# Shaping a minibinder against 7,8-dihydroneopterin aldolase

The target, 7,8-dihydroneopterin aldolase from Arcticibacter (possibly a single domain): MSATIKTISLEGIRFFSFHGFFPEEQILGTPFLVDVLTEMNSKDDDSDDLNLTVNYGRLFEITEEEMKIPRKLLEKVASSILNRIKHEFPELTKISVIIKKLTLPVRGEMQNAKVMLTYTR

The starting binder, 90 residues long: HRRFDRRDRERDIYDVLARYPYDRIVYLFLLIFVMQERFGLSEDELREHLKERYGFSDDEVKDVLKKYKKFKKENPDLFDAMKRFFGFNQ

The target site combines strand residues F16, T30 and P31, a short helix carrying E24, I27 and L28 just after F22, and a loop from L102 to E109. All structures and outcomes here come from computer modelling, with no assay behind them.

Each step makes replacements in the parent sequence, the best design so far. Residues belong to the binder unless marked as the target's.

## Step 1: Y27→F and M35→W

In helix 2, Y27 rests against target L28, T30 and T103 to P105, while M35 meets target E24. The result is a large predicted loss. No reliable complex emerges, so the missing hydroxyl and the bulky tryptophan both remain suspects.

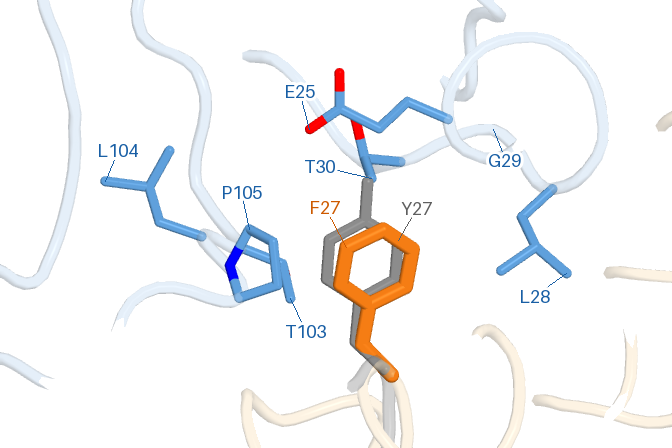
Y27→F near target L28, T30 and P105, with the old side chain gray, the new one orange and target residues blue. In every panel, a dashed line is a polar contact in that particular model; the text counts only contacts that most of the models share.

## Step 2: Y27→F and L30→R

Y27 shares target L28 with L30, a helical turn away. This pair is expected to hurt badly, and the binder's placement is again uncertain. Y27→F is common to both losses, although a charge beside the target's leucine could also be costly.

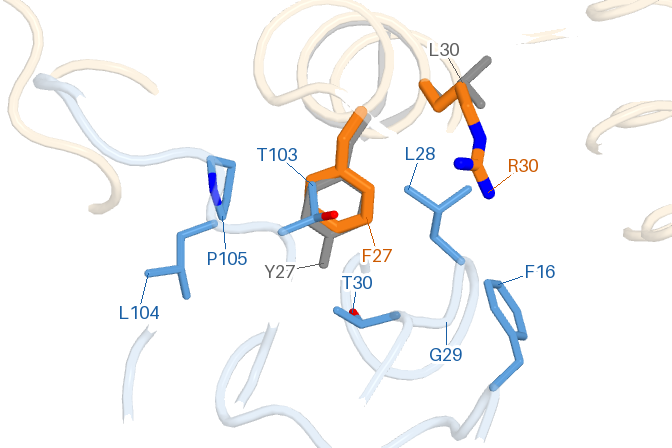
Y27→F and L30→R near target L28, T30 and P105.

## Step 3: Y14→D and Y54→M

Y14 in helix 1 touches target F16 and F18. Y54 in helix 3 lies against target F22 and P105, hydrogen-bonds to target E24 and pairs backbones with target R107.

A predicted loss follows. D14 only grazes target F16, and M54 gives up target F22 and E24. Removing either aromatic side chain could be responsible.

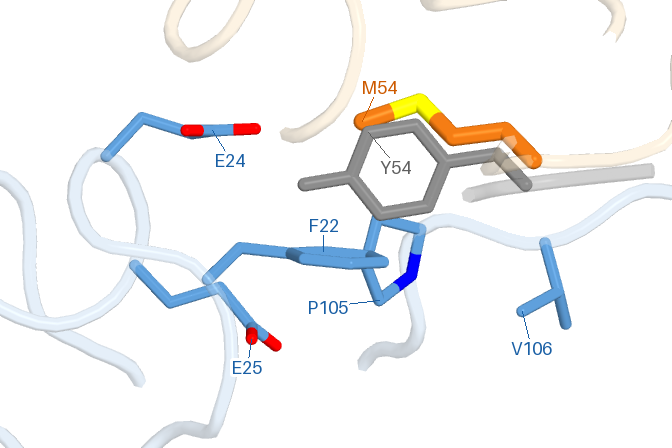
Y54→M near target F22, E24 and P105.

## Step 4: L31→Y and G55→Y

L31 in helix 2 nestles among target E24, E25, L28 and P105, while the loop residue G55 brushes target R107. The predicted loss is large, with no dependable binding arrangement. Tyrosine may crowd the leucine's niche or restrict a loop that needs glycine's flexibility.

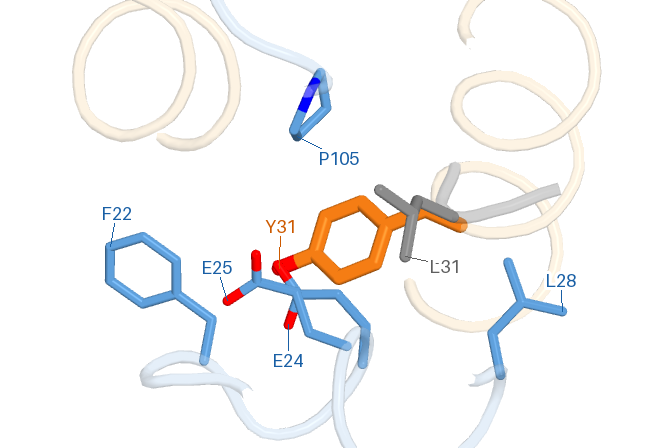
L31→Y laid onto the parent's pose, near target E24, E25, L28 and P105.

## Step 5: P21→A and F56→Y

P21 in helix 1 has no lasting target contact, and F56, in a loop, leans on target V106 and R107. These replacements are expected to help, and both enter the parent sequence.

A21 meets target P31 and hydrogen-bonds through its backbone to target T103. Y56 adds hydrogen bonds to the backbone of target P105 and V106, while Y27 gains bonds to target G29 and T30. Removing proline frees a backbone NH and tyrosine supplies a hydroxyl, so either may help secure the target loop.

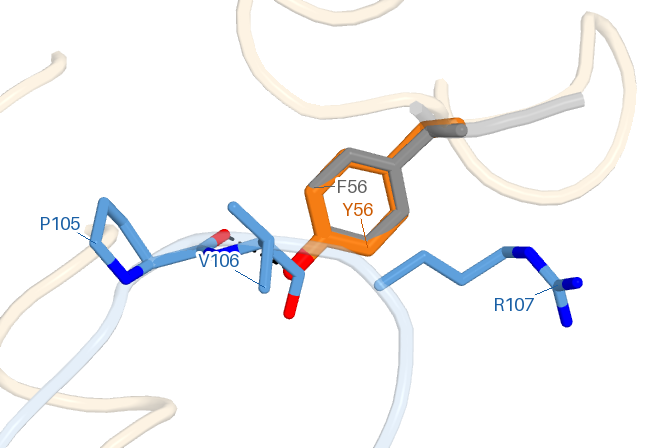
F56→Y beside target P105, V106 and R107.

## Step 6: A18→Q and M35→L

A18 in helix 1 scarcely reaches target F16, and M35 rests on target E24. The pair gives a predicted gain and is carried forward.

Q18 now lies against target F16, and L35 keeps methionine's contact. H49 gains a hydrogen bond to target E24 as R53 loses its salt bridge there, and R24 loosens from the target loop. Glutamine's longer reach is one plausible contributor.

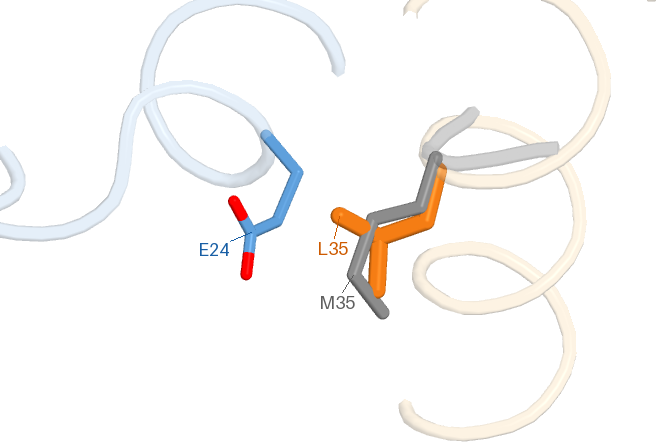
M35→L beside target E24.

## Step 7: A21→F and E60→L

A21 sits against target P31, and E60 in helix 4 forms a salt bridge with target R107. Together the replacements are expected to hurt severely.

F21 reaches further, to target F16, G29 and T30, but L60 loses the salt bridge and L31 slips off target E25 and P105. Lost charge pairing or a ring that shifts the binder may outweigh the added packing.

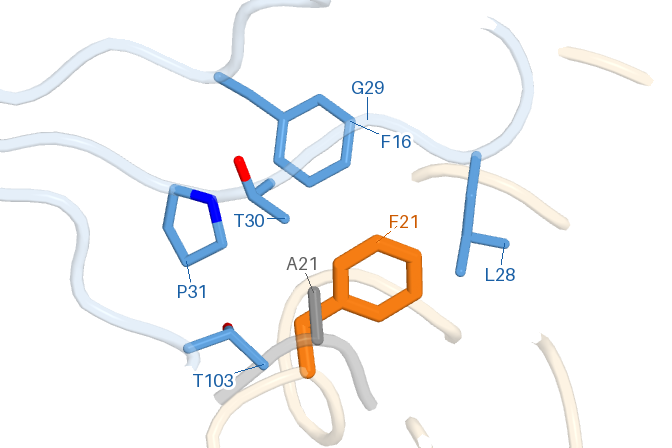
A21→F near target F16, G29, T30 and P31.

## Step 8: R24→N and L28→Y

In helix 2, R24 skims the target loop, including T103 and E109, and L28 skims target P105. A large predicted loss results.

N24 remains peripheral. Y28 packs against the loop and bonds to the backbone of target V106, while Y56 loses its packing there and its bond to target P105. The two tyrosines may compete, though losing arginine could also matter.

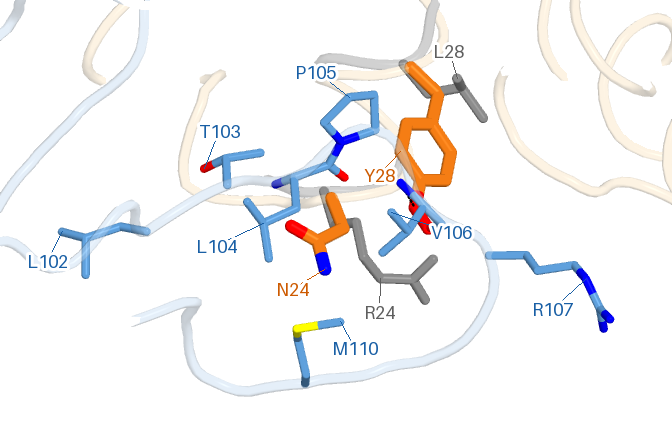
R24→N and L28→Y along the target loop from L102 to R107.

## Step 9: F29→I and R53→A

F29 in helix 2 has no persistent target contact, and R53 in helix 3 touches target F22. This step brings a predicted gain, so both replacements stay.

I29 also stays off the target, A53 still meets target F22, and Y56 picks up a bond to the backbone of target V106. Arginine's length appears unnecessary here, but the contacts do little to explain the gain.

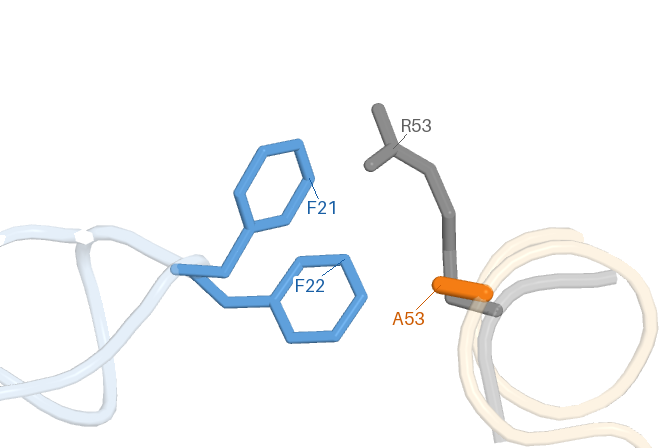
R53→A beside target F21 and F22.

## Step 10: Y27→H and Y54→L

Y27 lies between target L28 and the target loop, hydrogen-bonding to target T30. Y54 spans target F22, E24 and P105. The pair is expected to hurt greatly, and the model settles on no convincing complex. Leucine, like methionine in step 3, lacks Y54's ring and hydroxyl, but histidine's share is unresolved.

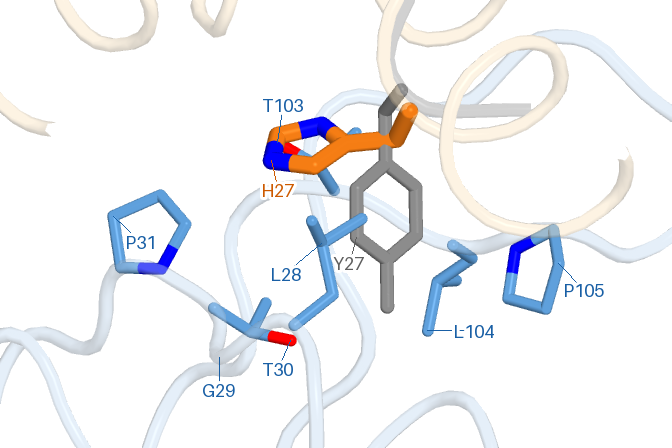
Y27→H laid onto the parent's pose, near target L28, T30 and T103.

## Step 11: E10→R and Y27→H

E10 occupies a loop without steady target contact, and Y27 sits as before. The outcome is a predicted gain, and the parent sequence takes both replacements.

R10 stays off the target. H27 keeps target L28 and T103 but drops the bond to target T30, while V34 gains target L28. These contacts leave the gain largely unexplained. Histidine can evidently fit, which points to Y54→L as the likelier problem in step 10.

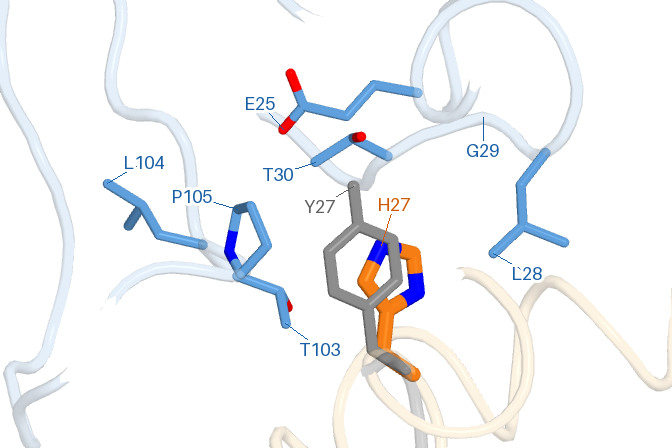
Y27→H near target L28, T30, T103 and P105.

## Step 12: Y14→R and L41→K

Y14 now touches only target F16, and the loop residue L41 has no regular partner on the target. Predicted binding is about unchanged, so the parent sequence stands. Neither new side chain engages the target, suggesting that Y14's contact is dispensable.

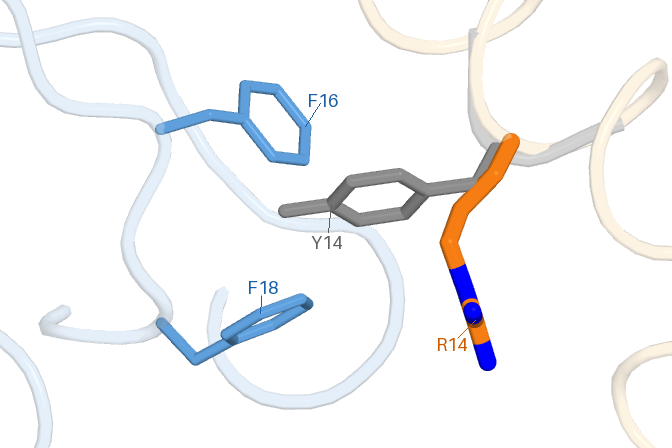
Y14→R near target F16 and F18.

## Step 13: Q36→A and F86→L

Q36 in helix 2 makes no stable target contact, while F86 in helix 5 covers target I27 and L28. Little difference is expected, and neither replacement is kept. A36 stays clear and L86 merely grazes target I27, so the ring seems to add little.

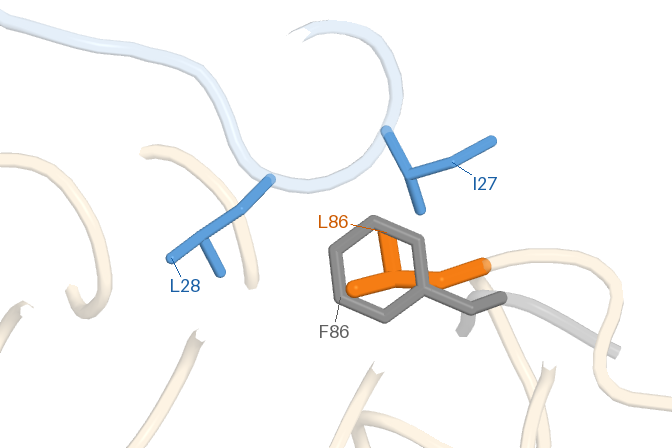
F86→L near target I27 and L28.

## Step 14: R38→K and Y54→F

R38 in helix 2 lightly touches target I27, and Y54 hydrogen-bonds to target E24. This combination is expected to hurt.

K38 leaves the target. F54 preserves the packing and backbone pairing but cannot bond to target E24. Methionine, leucine and phenylalanine all lack the hydroxyl, making it a likely common factor, although each came with another replacement.

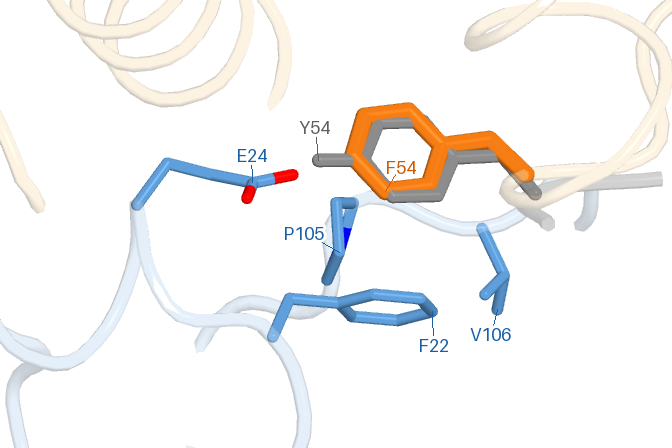
Y54→F near target F22, E24 and P105.

## Step 15: Y14→R and D80→E

Y14 rests on target F16, while D80 in helix 5 has no lasting target contact. The prediction is essentially level, leaving the parent sequence in place. Neither R14 nor E80 holds onto the target. This tolerance further implicates Y54→M in step 3, though aspartate at 14 may behave differently.

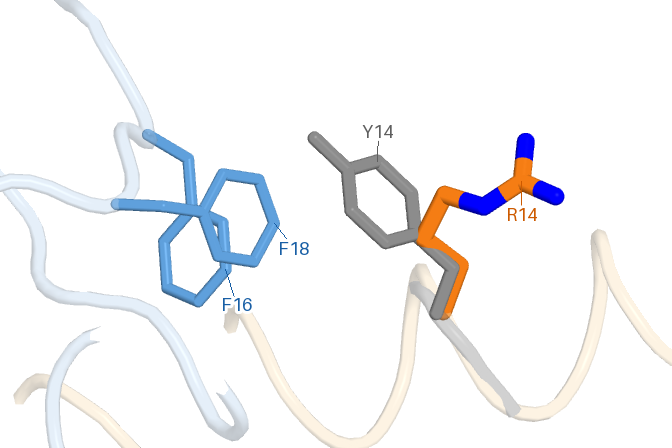
Y14→R beside target F16 and F18.

## Step 16: Q18→E and F86→L

Q18 contacts target F16, and F86 contacts target I27 and L28. No appreciable change is predicted, and the pair is set aside. E18 keeps its contact, while L86 again pulls back. Side-chain length may matter more than charge at 18.

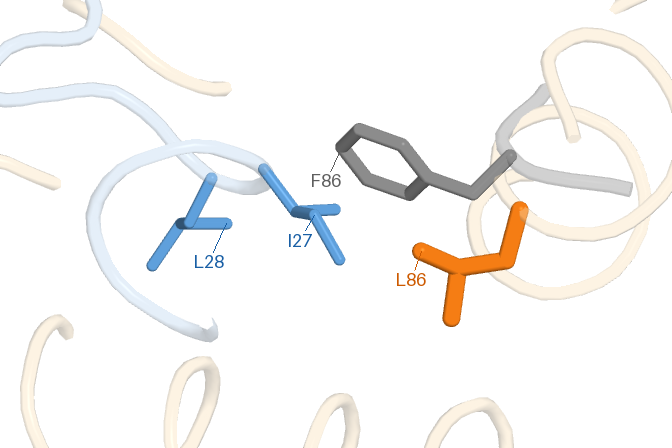
F86→L beside target I27 and L28.

## Step 17: R24→E and E60→D

R24 lies against target T103, and E60 pairs with target R107. The predicted loss is large.

D60 retains the salt bridge, but E24 only brushes target V106, and H27 loses target L28 and T103. As in step 8, removing arginine near the target's acidic E109 may be costly. Shortening residue 60 could contribute too.

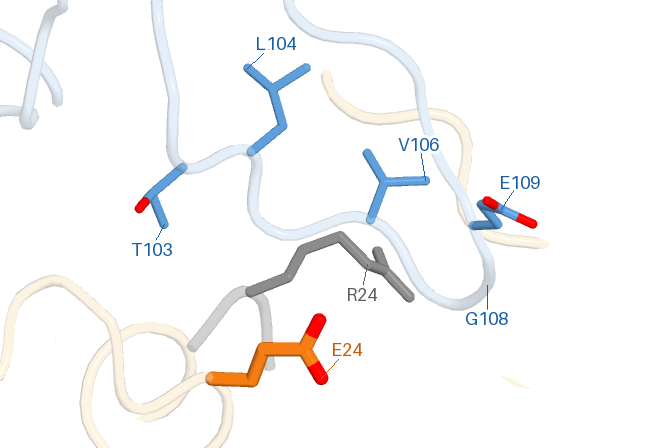
R24→E near target T103, V106 and E109.

## The resulting design

The best design comes from step 11: HRRFDRRDRRRDIYDVLQRYAYDRIVHLILLIFVLQERFGLSEDELREHLKEAYGYSDDEVKDVLKKYKKFKKENPDLFDAMKRFFGFNQ

It carries E10→R, A18→Q, P21→A, Y27→H, F29→I, M35→L, R53→A and F56→Y. It shows a large predicted gain over the start, with a confidently modelled interface.

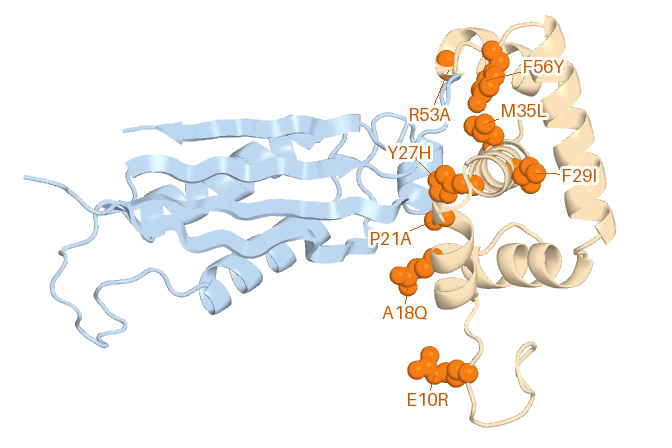
The final complex, with the target pale blue, the binder pale orange and side chains that differ from the start as orange spheres.

## What this target wants

The predictions favor nonpolar side chains against the target's short helix, supplied by L30, L31, V34, L35 and F39, with H49 and Y54 hydrogen-bonding to target E24. Along the target loop, they favor small A21 with its backbone bond to target T103, Y56 reaching the target backbone, and E60 paired with target R107. Histidine or tyrosine suits position 27, arginine suits 24, and alanine suffices at 53. Positions 14, 18 and 86 appear more forgiving.

They argue against removing Y54's hydroxyl, replacing R24 or E60, using phenylalanine at 27, charging position 30, or adding large rings at 21, 28, 31, 35 or 55. Because every replacement comes in a pair, these preferences remain inferences, best supported where a pattern recurs, as at position 54.